User: What are the target and the starting antibody Fv?

Reply: The target, N-acetylglutamate synthase from Bacteroidota, possibly a single domain: MKINYHKKKFKAVDNSATGEVDQNTLFHYSQEGDVLWAVYQGSKIRLGTITGVVKEDGTLEFSYQHVNEHGEIKSGKCVSQPEILEDGRIKLHEQWQWDNDGSRGESILEEVKLSDN

The starting design: VH: EVQLVESGGGLVQPGGSLRLSCVASGFTFSNYFMNWVRQAPGKGLEWLSYISPSGNTKYYADSVKGRFTISRDNAKNSMYLQMNSLRAEDTAVYYCVRKRKGDYGYDESDIIGSWGQGTLVTVSS VL: DIVMTQSPLSLPVTPGEPASISCRSSQSLKFVDDNFLDWYLQKPGQSPQLLIYLATNRLSGVPDRFSGSGSGTDFTLKISRVEAEDVGVYYCMQSLFRITFGQGTRLEIK

Modelled complex:
Amino acid sequence: MKINYHKKKFKAVDNSATGEVDQNTLFHYSQEGDVLWAVYQGSKIRLGTITGVVKEDGTLEFSYQHVNEHGEIKSGKCVSQPEILEDGRIKLHEQWQWDNDGSRGESILEEVKLSDN
Amino acid sequence: EVQLVESGGGLVQPGGSLRLSCVASGFTFSNYFMNWVRQAPGKGLEWLSYISPSGNTKYYADSVKGRFTISRDNAKNSMYLQMNSLRAEDTAVYYCVRKRKGDYGYDESDIIGSWGQGTLVTVSS
Amino acid sequence: DIVMTQSPLSLPVTPGEPASISCRSSQSLKFVDDNFLDWYLQKPGQSPQLLIYLATNRLSGVPDRFSGSGSGTDFTLKISRVEAEDVGVYYCMQSLFRITFGQGTRLEIK
Repeated sequence: MKINYHKKKFKAVDNSATGEVDQNTLFHYSQEGDVLWAVYQGSKIRLGTITGVVKEDGTLEFSYQHVNEHGEIKSGKCVSQPEILEDGRIKLHEQWQWDNDGSRGESILEEVKLSDN
Repeated sequence: EVQLVESGGGLVQPGGSLRLSCVASGFTFSNYFMNWVRQAPGKGLEWLSYISPSGNTKYYADSVKGRFTISRDNAKNSMYLQMNSLRAEDTAVYYCVRKRKGDYGYDESDIIGSWGQGTLVTVSS
Repeated sequence: DIVMTQSPLSLPVTPGEPASISCRSSQSLKFVDDNFLDWYLQKPGQSPQLLIYLATNRLSGVPDRFSGSGSGTDFTLKISRVEAEDVGVYYCMQSLFRITFGQGTRLEIK
């Protein structure tokens, strides 16, 4: 099934403690063809960006970078597997890795409905 | 040293209920997704469920969805599996499983303790 | 879910001979530089024990006759000289996403 991420918003529902995004971080996804990009911010994230690709099965592979609350620039890689919820929203199951030290974690993002804004 | 210890297995009749516990030590339990896996006698390994670090996200294999409920208490370093409406095919050894820590510079003691020893559940009339 | 397929499912081996077990995944298990594929041995009456993690890394204390190789979707566990203590069922497991297992390969001495 083809998944389109264009103009979708996501919130982190869960994350490993070594990650910096949380439920107050909002992600704005955009897509053109198989190219994905996003901006995210909130909580510990002053500004973050994502650039990556959407695979045929809807899996996302991307790099991210952001400025955290301490002014540090942090970056990493992520692979994200979509799940379509019964109400049609997308849940993203993510494996991520920091570029600087190779440490890894997992996170779950969930699509935000417009009424939740 | 990472350790996972299951308990709560036993003999139960079809249609009955049982609650399994998994107590964790040697790592920051609240940082990890946790899993239940089972193995029926003479059969392969079957993933059953996972629960997110906060406990807010839970996922189940189709074979147990609607009958089993995973939960966790991070203050007690514990995960639970509430099993209701048990069937003969639920007879198995049940394991709690943590995925290996993915941090740079792995500690092998952390890797070794990623599976519990298992607790036997027997569903028989 | 990522489907893991093992072959062979039954592997009789004469002691001292090599053994090879294949594991194939329905999706690539490679993320950055690592393949999220582990090999376990379950000896009779025991819980599974880890042998190889991230496709190629032998756990400390595991004999050097065990080796893992492969990348992406194709992985192999090799035992250079099978010993009696190697009897059991070998499982591959992926942990890139929701954990899934191969069917198991029963290694028997004959």

User: Where do they meet?

Reply: Mostly along the target's strands. The heavy chain reaches target Asp14, Glu106 and Ile108, while the light chain covers target Val79, Gln95 and Arg104. Numbering is sequential along each chain. All structures and outcomes here are computed, not measured.

User: What does heavy-chain Pro53Glu/Thr57Ile with light-chain Asp34Tyr do?

Reply: Predicted affinity decreases sharply, and no reliable pose emerges. In CDR-H2, Pro53 grazes target Asp14 and Thr57 rests against target Ile108; in CDR-L1, Asp34 forms a salt bridge with target Arg104. Losing that bridge, or bringing two acids together, may hurt.

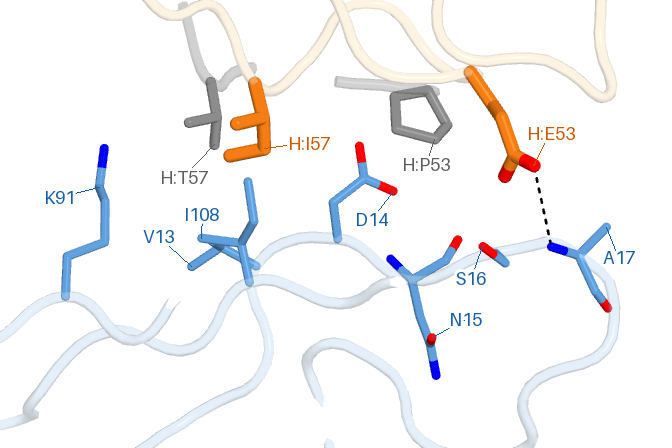
Heavy-chain Pro53Glu/Thr57Ile near target Asp14 and Ile108, with old side chains gray, new ones orange and target residues blue. Here and below, any dashes link polar atoms that lie close in one sampled model; the description keeps to bonds found in a majority of the models.

User: And heavy-chain Ser54Arg/Lys99Tyr with light-chain Gln27His/Phe36Gln?

Reply: Predicted affinity decreases steeply, leaving the pose uncertain. The edits replace Ser54's hydrogen-bonding hydroxyl beside target Asp14, CDR-H3 Lys99's charge opposite target Glu106, and Phe36's ring against target Gln95 and Arg104. Gln27 is peripheral. Their effects cannot be separated.

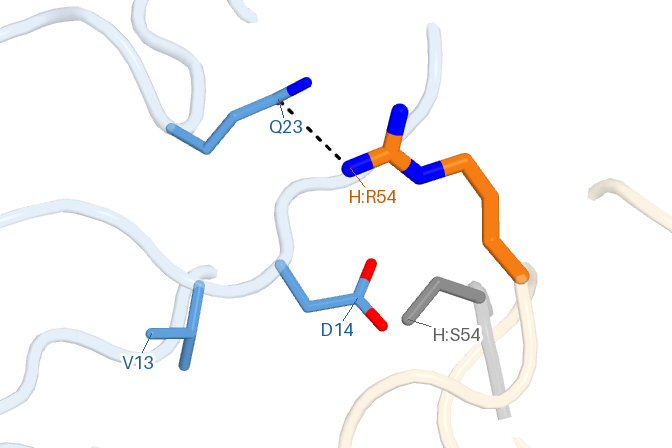
Heavy-chain Ser54Arg near target Val13 and Asp14.

User: What about heavy-chain Ser54Pro/Tyr104Asn with light-chain Ser95Lys/Phe97Ile?

Reply: This step brings a large decrease in predicted affinity, with no dependable structure. Proline lacks Ser54's hydrogen-bond donors for target Asp14. The rings of Tyr104, against target Asp101 to Ser103, and CDR-L3 Phe97, against target Val79 to Gln81, also go. Ser95 only brushes the target.

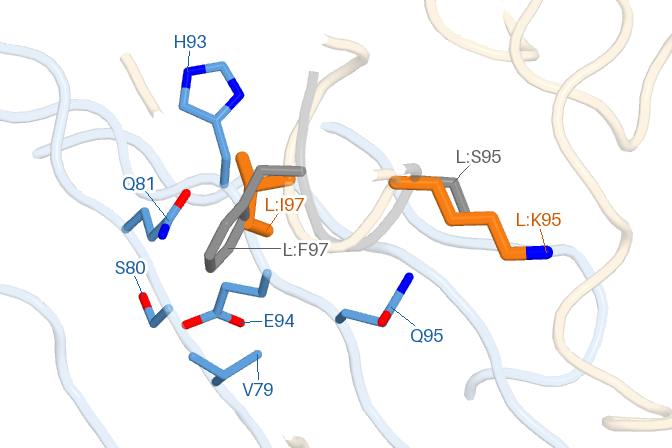
Light-chain Ser95Lys/Phe97Ile beside target Val79, Gln81 and Gln95.

User: How does heavy-chain Tyr50Leu/Gly55Asp fare?

Reply: Predicted affinity is essentially unchanged, so the starting sequence remains the working design. Leucine gives up Tyr50's hydrogen bond to target His93, and position 55 still just skims target Asp14. Heavy-chain Tyr59 gains a bond to target Lys91, perhaps compensating.

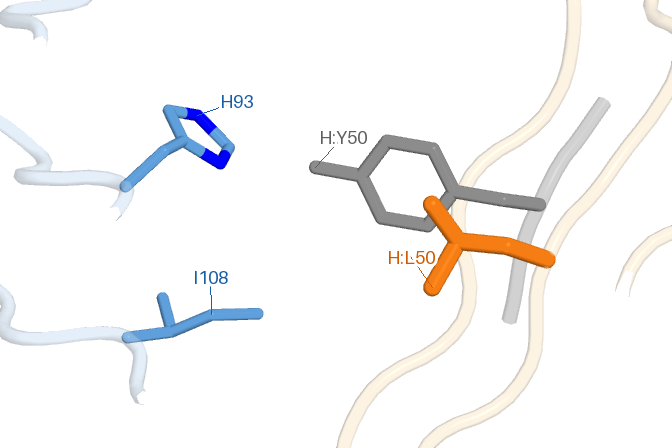
Heavy-chain Tyr50Leu near target His93 and Ile108.

User: And heavy-chain Phe33Ser/Ser54Gln/Lys101Leu?

Reply: Predicted affinity increases greatly, and this becomes the working design. In CDR-H1, Phe33 lies against target Glu106 and Ile108, whereas serine hydrogen-bonds to Glu106 through side chain and backbone. Gln54 keeps a backbone bond to target Asp14 and reaches the backbone of target Asn15. Leu101 settles against target Gly105 and Glu106, where lysine made no lasting contact.

Heavy-chain Ser30 and Asn31 also gain backbone bonds to target Ala17 and Ser16. The smaller residue 33 may let the loop sit closer, though no edit is isolated.

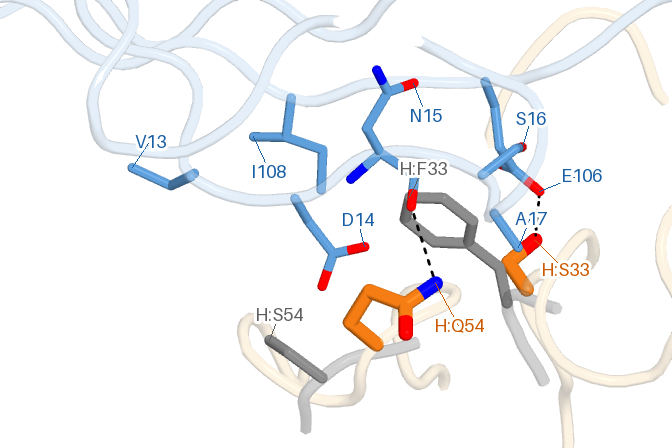
Heavy-chain Phe33Ser/Ser54Gln with target Asp14, Asn15 and Glu106.

User: What follows from heavy-chain Asp103Ser/Tyr104Ser?

Reply: Predicted affinity increases, and both CDR-H3 edits are kept. Position 103 hardly reaches target Arg104 before or after, and Tyr104 has already lost its hold on the target, which serine does not restore. The contacts do not explain the gain.

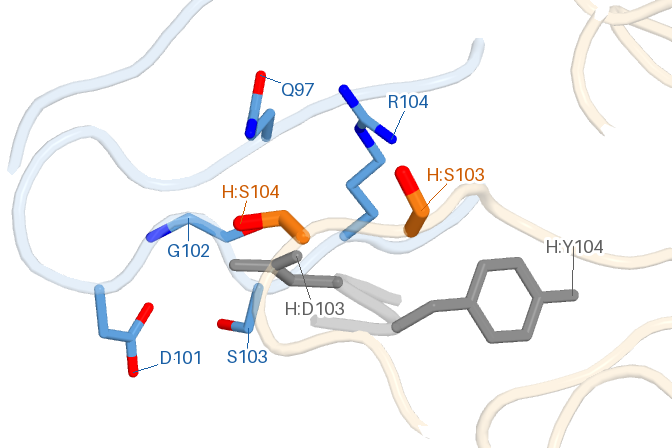
Heavy-chain Asp103Ser/Tyr104Ser near target Ser103 and Arg104.

User: How about heavy-chain Ser30Tyr/Gly102Asp with light-chain Phe31Leu/Asp34Tyr?

Reply: Predicted affinity decreases markedly, without a trustworthy pose. CDR-L1 Phe31 spans target Lys77 to Val79 and Gln95 to Gln97, a broad patch that leucine may cover poorly. Asp34's salt bridge goes again. Larger residues also replace Ser30, bonded to target Ala17, and Gly102, near target Arg104.

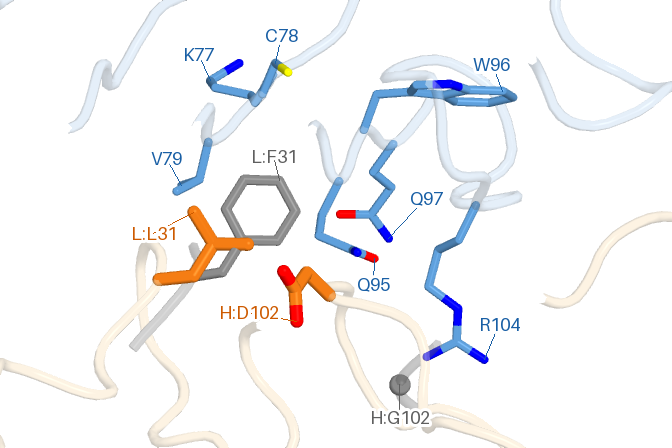
Heavy-chain Gly102Asp and light-chain Phe31Leu near target Val79, Gln95 and Arg104.

User: And heavy-chain Lys99His with light-chain Phe31Val/Leu96Ser?

Reply: The decrease in predicted affinity is large. Histidine, shorter and mostly neutral, loses Lys99's salt bridge to target Glu106. Val31 reaches only target Val79 and Gln81, and Ser96 loses Leu96's backbone bond to target Gln95. The pose shifts, also separating light-chain Asp34 from target Arg104.

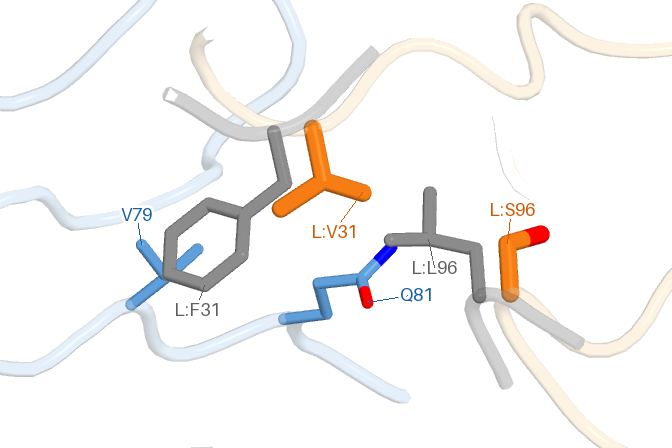
Light-chain Phe31Val/Leu96Ser near target Val79 and Gln81, with the old binder overlaid on the new pose.

User: What does heavy-chain Pro53Thr with light-chain Phe31Gln give?

Reply: Predicted affinity decreases substantially. Pro53 now nestles against target Asn15, Ser16 and Glu106, and threonine adds hydrogen bonds to target Asp14 through Ser16. However, Gln31 retains only target Val79 from the ring's patch, and heavy-chain Lys99 loses its salt bridge. The new bonds apparently cannot offset these losses.

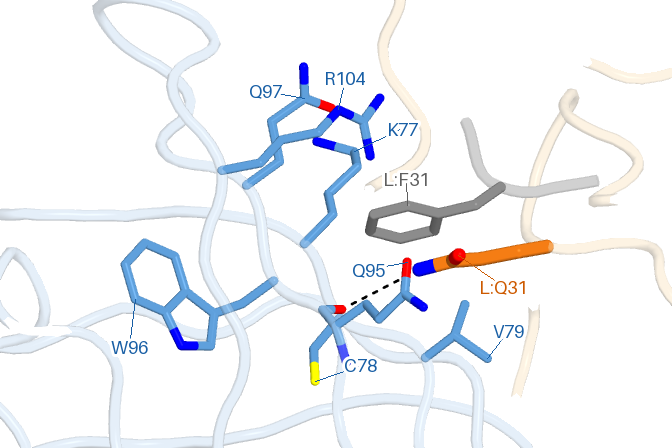
Light-chain Phe31Gln beside target Lys77 to Val79 and Gln95 to Gln97.

User: And heavy-chain Ser33His/Gln54Asn with light-chain Leu96Gln?

Reply: Predicted affinity decreases heavily, and the pose is unresolved. Histidine may crowd Ser33's spot against target Glu106, and asparagine may fall short of Gln54's reach to target Asn15. Whether Leu96's backbone bond to target Gln95 survives is unclear.

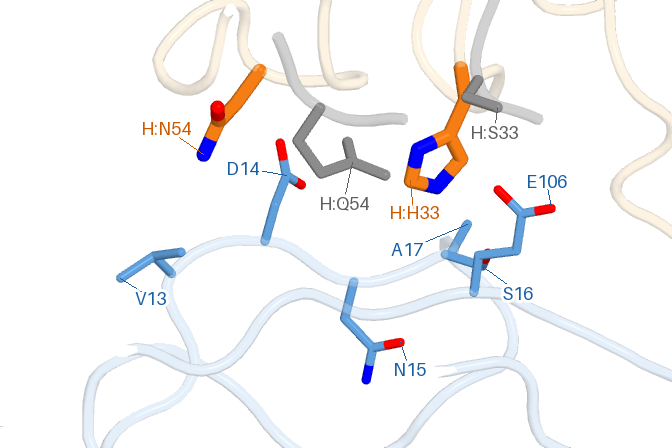
Heavy-chain Ser33His/Gln54Asn near target Asp14, Asn15 and Glu106.

User: What about heavy-chain Ser30Gly/Ser33Lys/Tyr50Asn/Gly102Leu?

Reply: Predicted affinity decreases strongly, with no convincing arrangement of the complex. Lysine complements target Glu106 in charge but may not fit serine's space. Tyr50's ring, now against target Ile108, disappears too, while the glycine changes could reshape the loops near target Ala17 and Arg104.

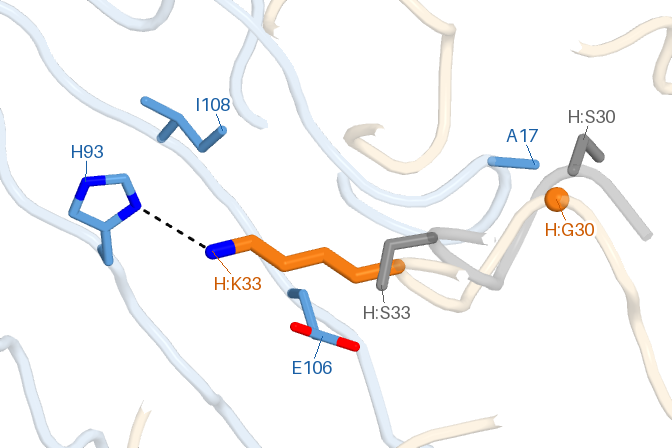
Heavy-chain Ser30Gly/Ser33Lys near target Ala17 and Glu106.

User: And heavy-chain Ser33Glu/Leu101Trp?

Reply: There is a large decrease in predicted affinity. Glu33 trades serine's hydrogen bonds for a negative charge beside target Glu106, which probably repels it. Trp101 keeps leucine's contact with target Arg104 and Gly105 and bonds to Glu106, but leaves target Gln95.

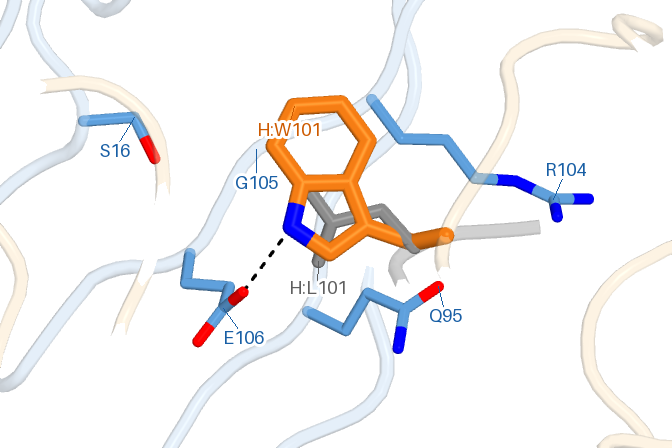
Heavy-chain Leu101Trp beside target Arg104, Gly105 and Glu106.

User: How does heavy-chain Thr57Val/Lys58Ile with light-chain Lys30Arg/Ser95Leu fare?

Reply: Predicted affinity increases, and all four edits join the working design. Val57 keeps threonine's contact with target Ile108, and swapping a hydroxyl for a methyl plausibly suits that nonpolar neighbour. The other edited positions touch little or nothing. Elsewhere, heavy-chain Asn56 gains a hydrogen bond to target Asp14, and heavy-chain Leu101 leans against target Glu106. No single edit can take the credit.

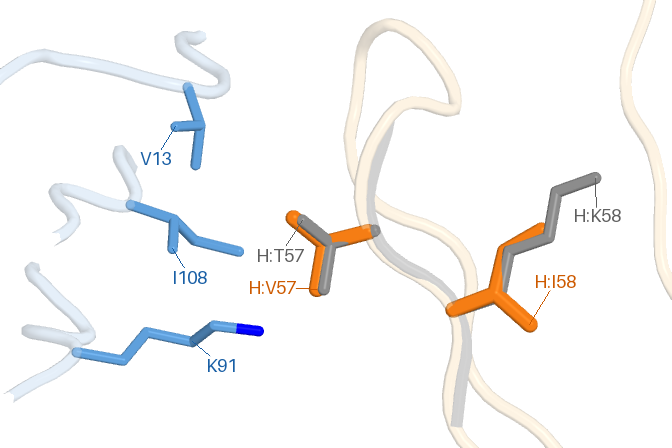
Heavy-chain Thr57Val/Lys58Ile near target Lys91 and Ile108.

User: What happens with heavy-chain Ser33Ala/Pro53Leu?

Reply: Predicted affinity decreases sharply. Alanine, lacking a hydroxyl, loses Ser33's bonds to target Glu106. Leu53 gains a backbone bond to target Asp14 but gives up proline's contact with target Asn15 and Glu106. Heavy-chain Ser30 and Asn31 also lose their backbone bonds to target Ala17 and Ser16. Smallness alone may not suffice at position 33.

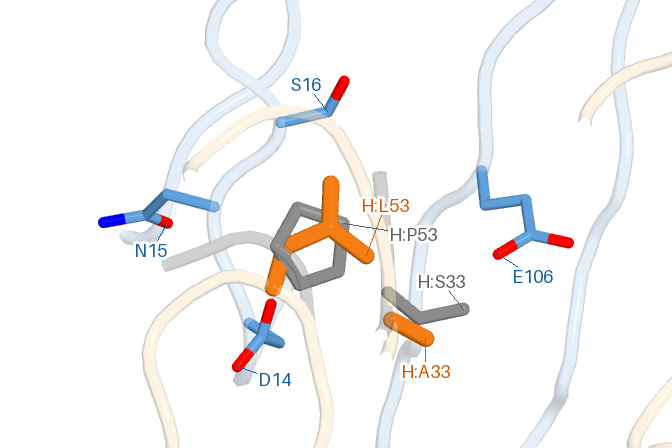
Heavy-chain Ser33Ala/Pro53Leu near target Asp14, Ser16 and Glu106.

User: And heavy-chain Ser30Asn/Pro53Lys/Gly55Asn/Leu101Phe?

Reply: Predicted affinity decreases greatly. Lys53 forms a salt bridge with target Asp14, but backbone bonds vanish from position 30 to target Ala17, from 55 to Asp14, and from 101 to target Arg104, although Phe101 covers the same residues as leucine. An added charge pair seemingly cannot make up for a poorer backbone fit.

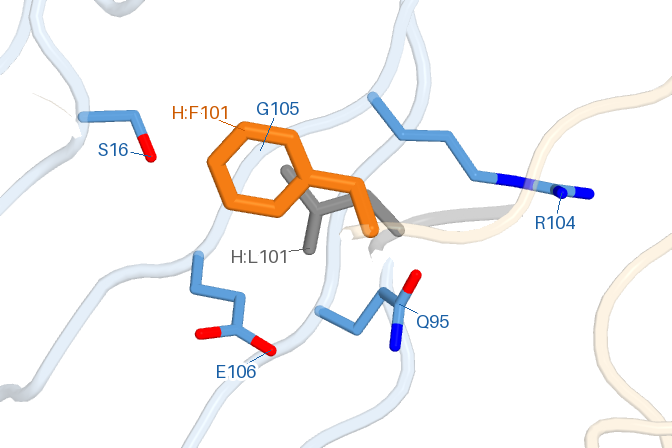
Heavy-chain Leu101Phe beside target Arg104, Gly105 and Glu106.

User: Which design comes out best?

Reply: The one carrying heavy-chain Phe33Ser/Ser54Gln/Thr57Val/Lys58Ile/Lys101Leu/Asp103Ser/Tyr104Ser and light-chain Lys30Arg/Ser95Leu. Its modelled interface is confident, and its predicted affinity is far above the start's.

Its sequence: VH: EVQLVESGGGLVQPGGSLRLSCVASGFTFSNYSMNWVRQAPGKGLEWLSYISPQGNVIYYADSVKGRFTISRDNAKNSMYLQMNSLRAEDTAVYYCVRKRLGSSGYDESDIIGSWGQGTLVTVSS VL: DIVMTQSPLSLPVTPGEPASISCRSSQSLRFVDDNFLDWYLQKPGQSPQLLIYLATNRLSGVPDRFSGSGSGTDFTLKISRVEAEDVGVYYCMQLLFRITFGQGTRLEIK

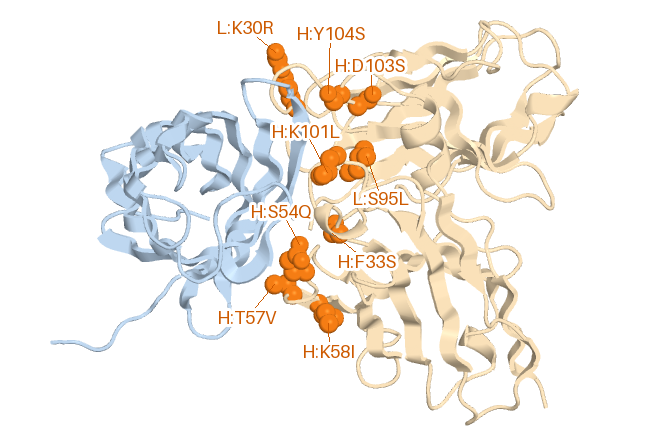
The final complex, with the target pale blue, the binder pale orange and changed side chains as orange spheres.

User: What does this target want from a binder?

Reply: With the caution that edits always come in groups, the predictions favor a small hydrogen-bonding serine at heavy-chain 33 and a positive lysine at heavy-chain 99, both facing target Glu106, with Leu101 alongside. They favor close backbone bonding to target Asp14 through Ala17, using heavy-chain Ser30, Asn31 and Gln54 to Asn56, with compact Pro53 fitting against that stretch. Heavy-chain Val57 offers a nonpolar partner for target Ile108.

On the light chain, they favor an aromatic ring at 31 across target Val79 and Gln95, an acid at 34 for target Arg104, and keeping Phe36 and Phe97.

They disfavor bulk or charge at heavy-chain 33, replacing heavy-chain Pro53, shrinking light-chain Phe31, and giving up either salt bridge.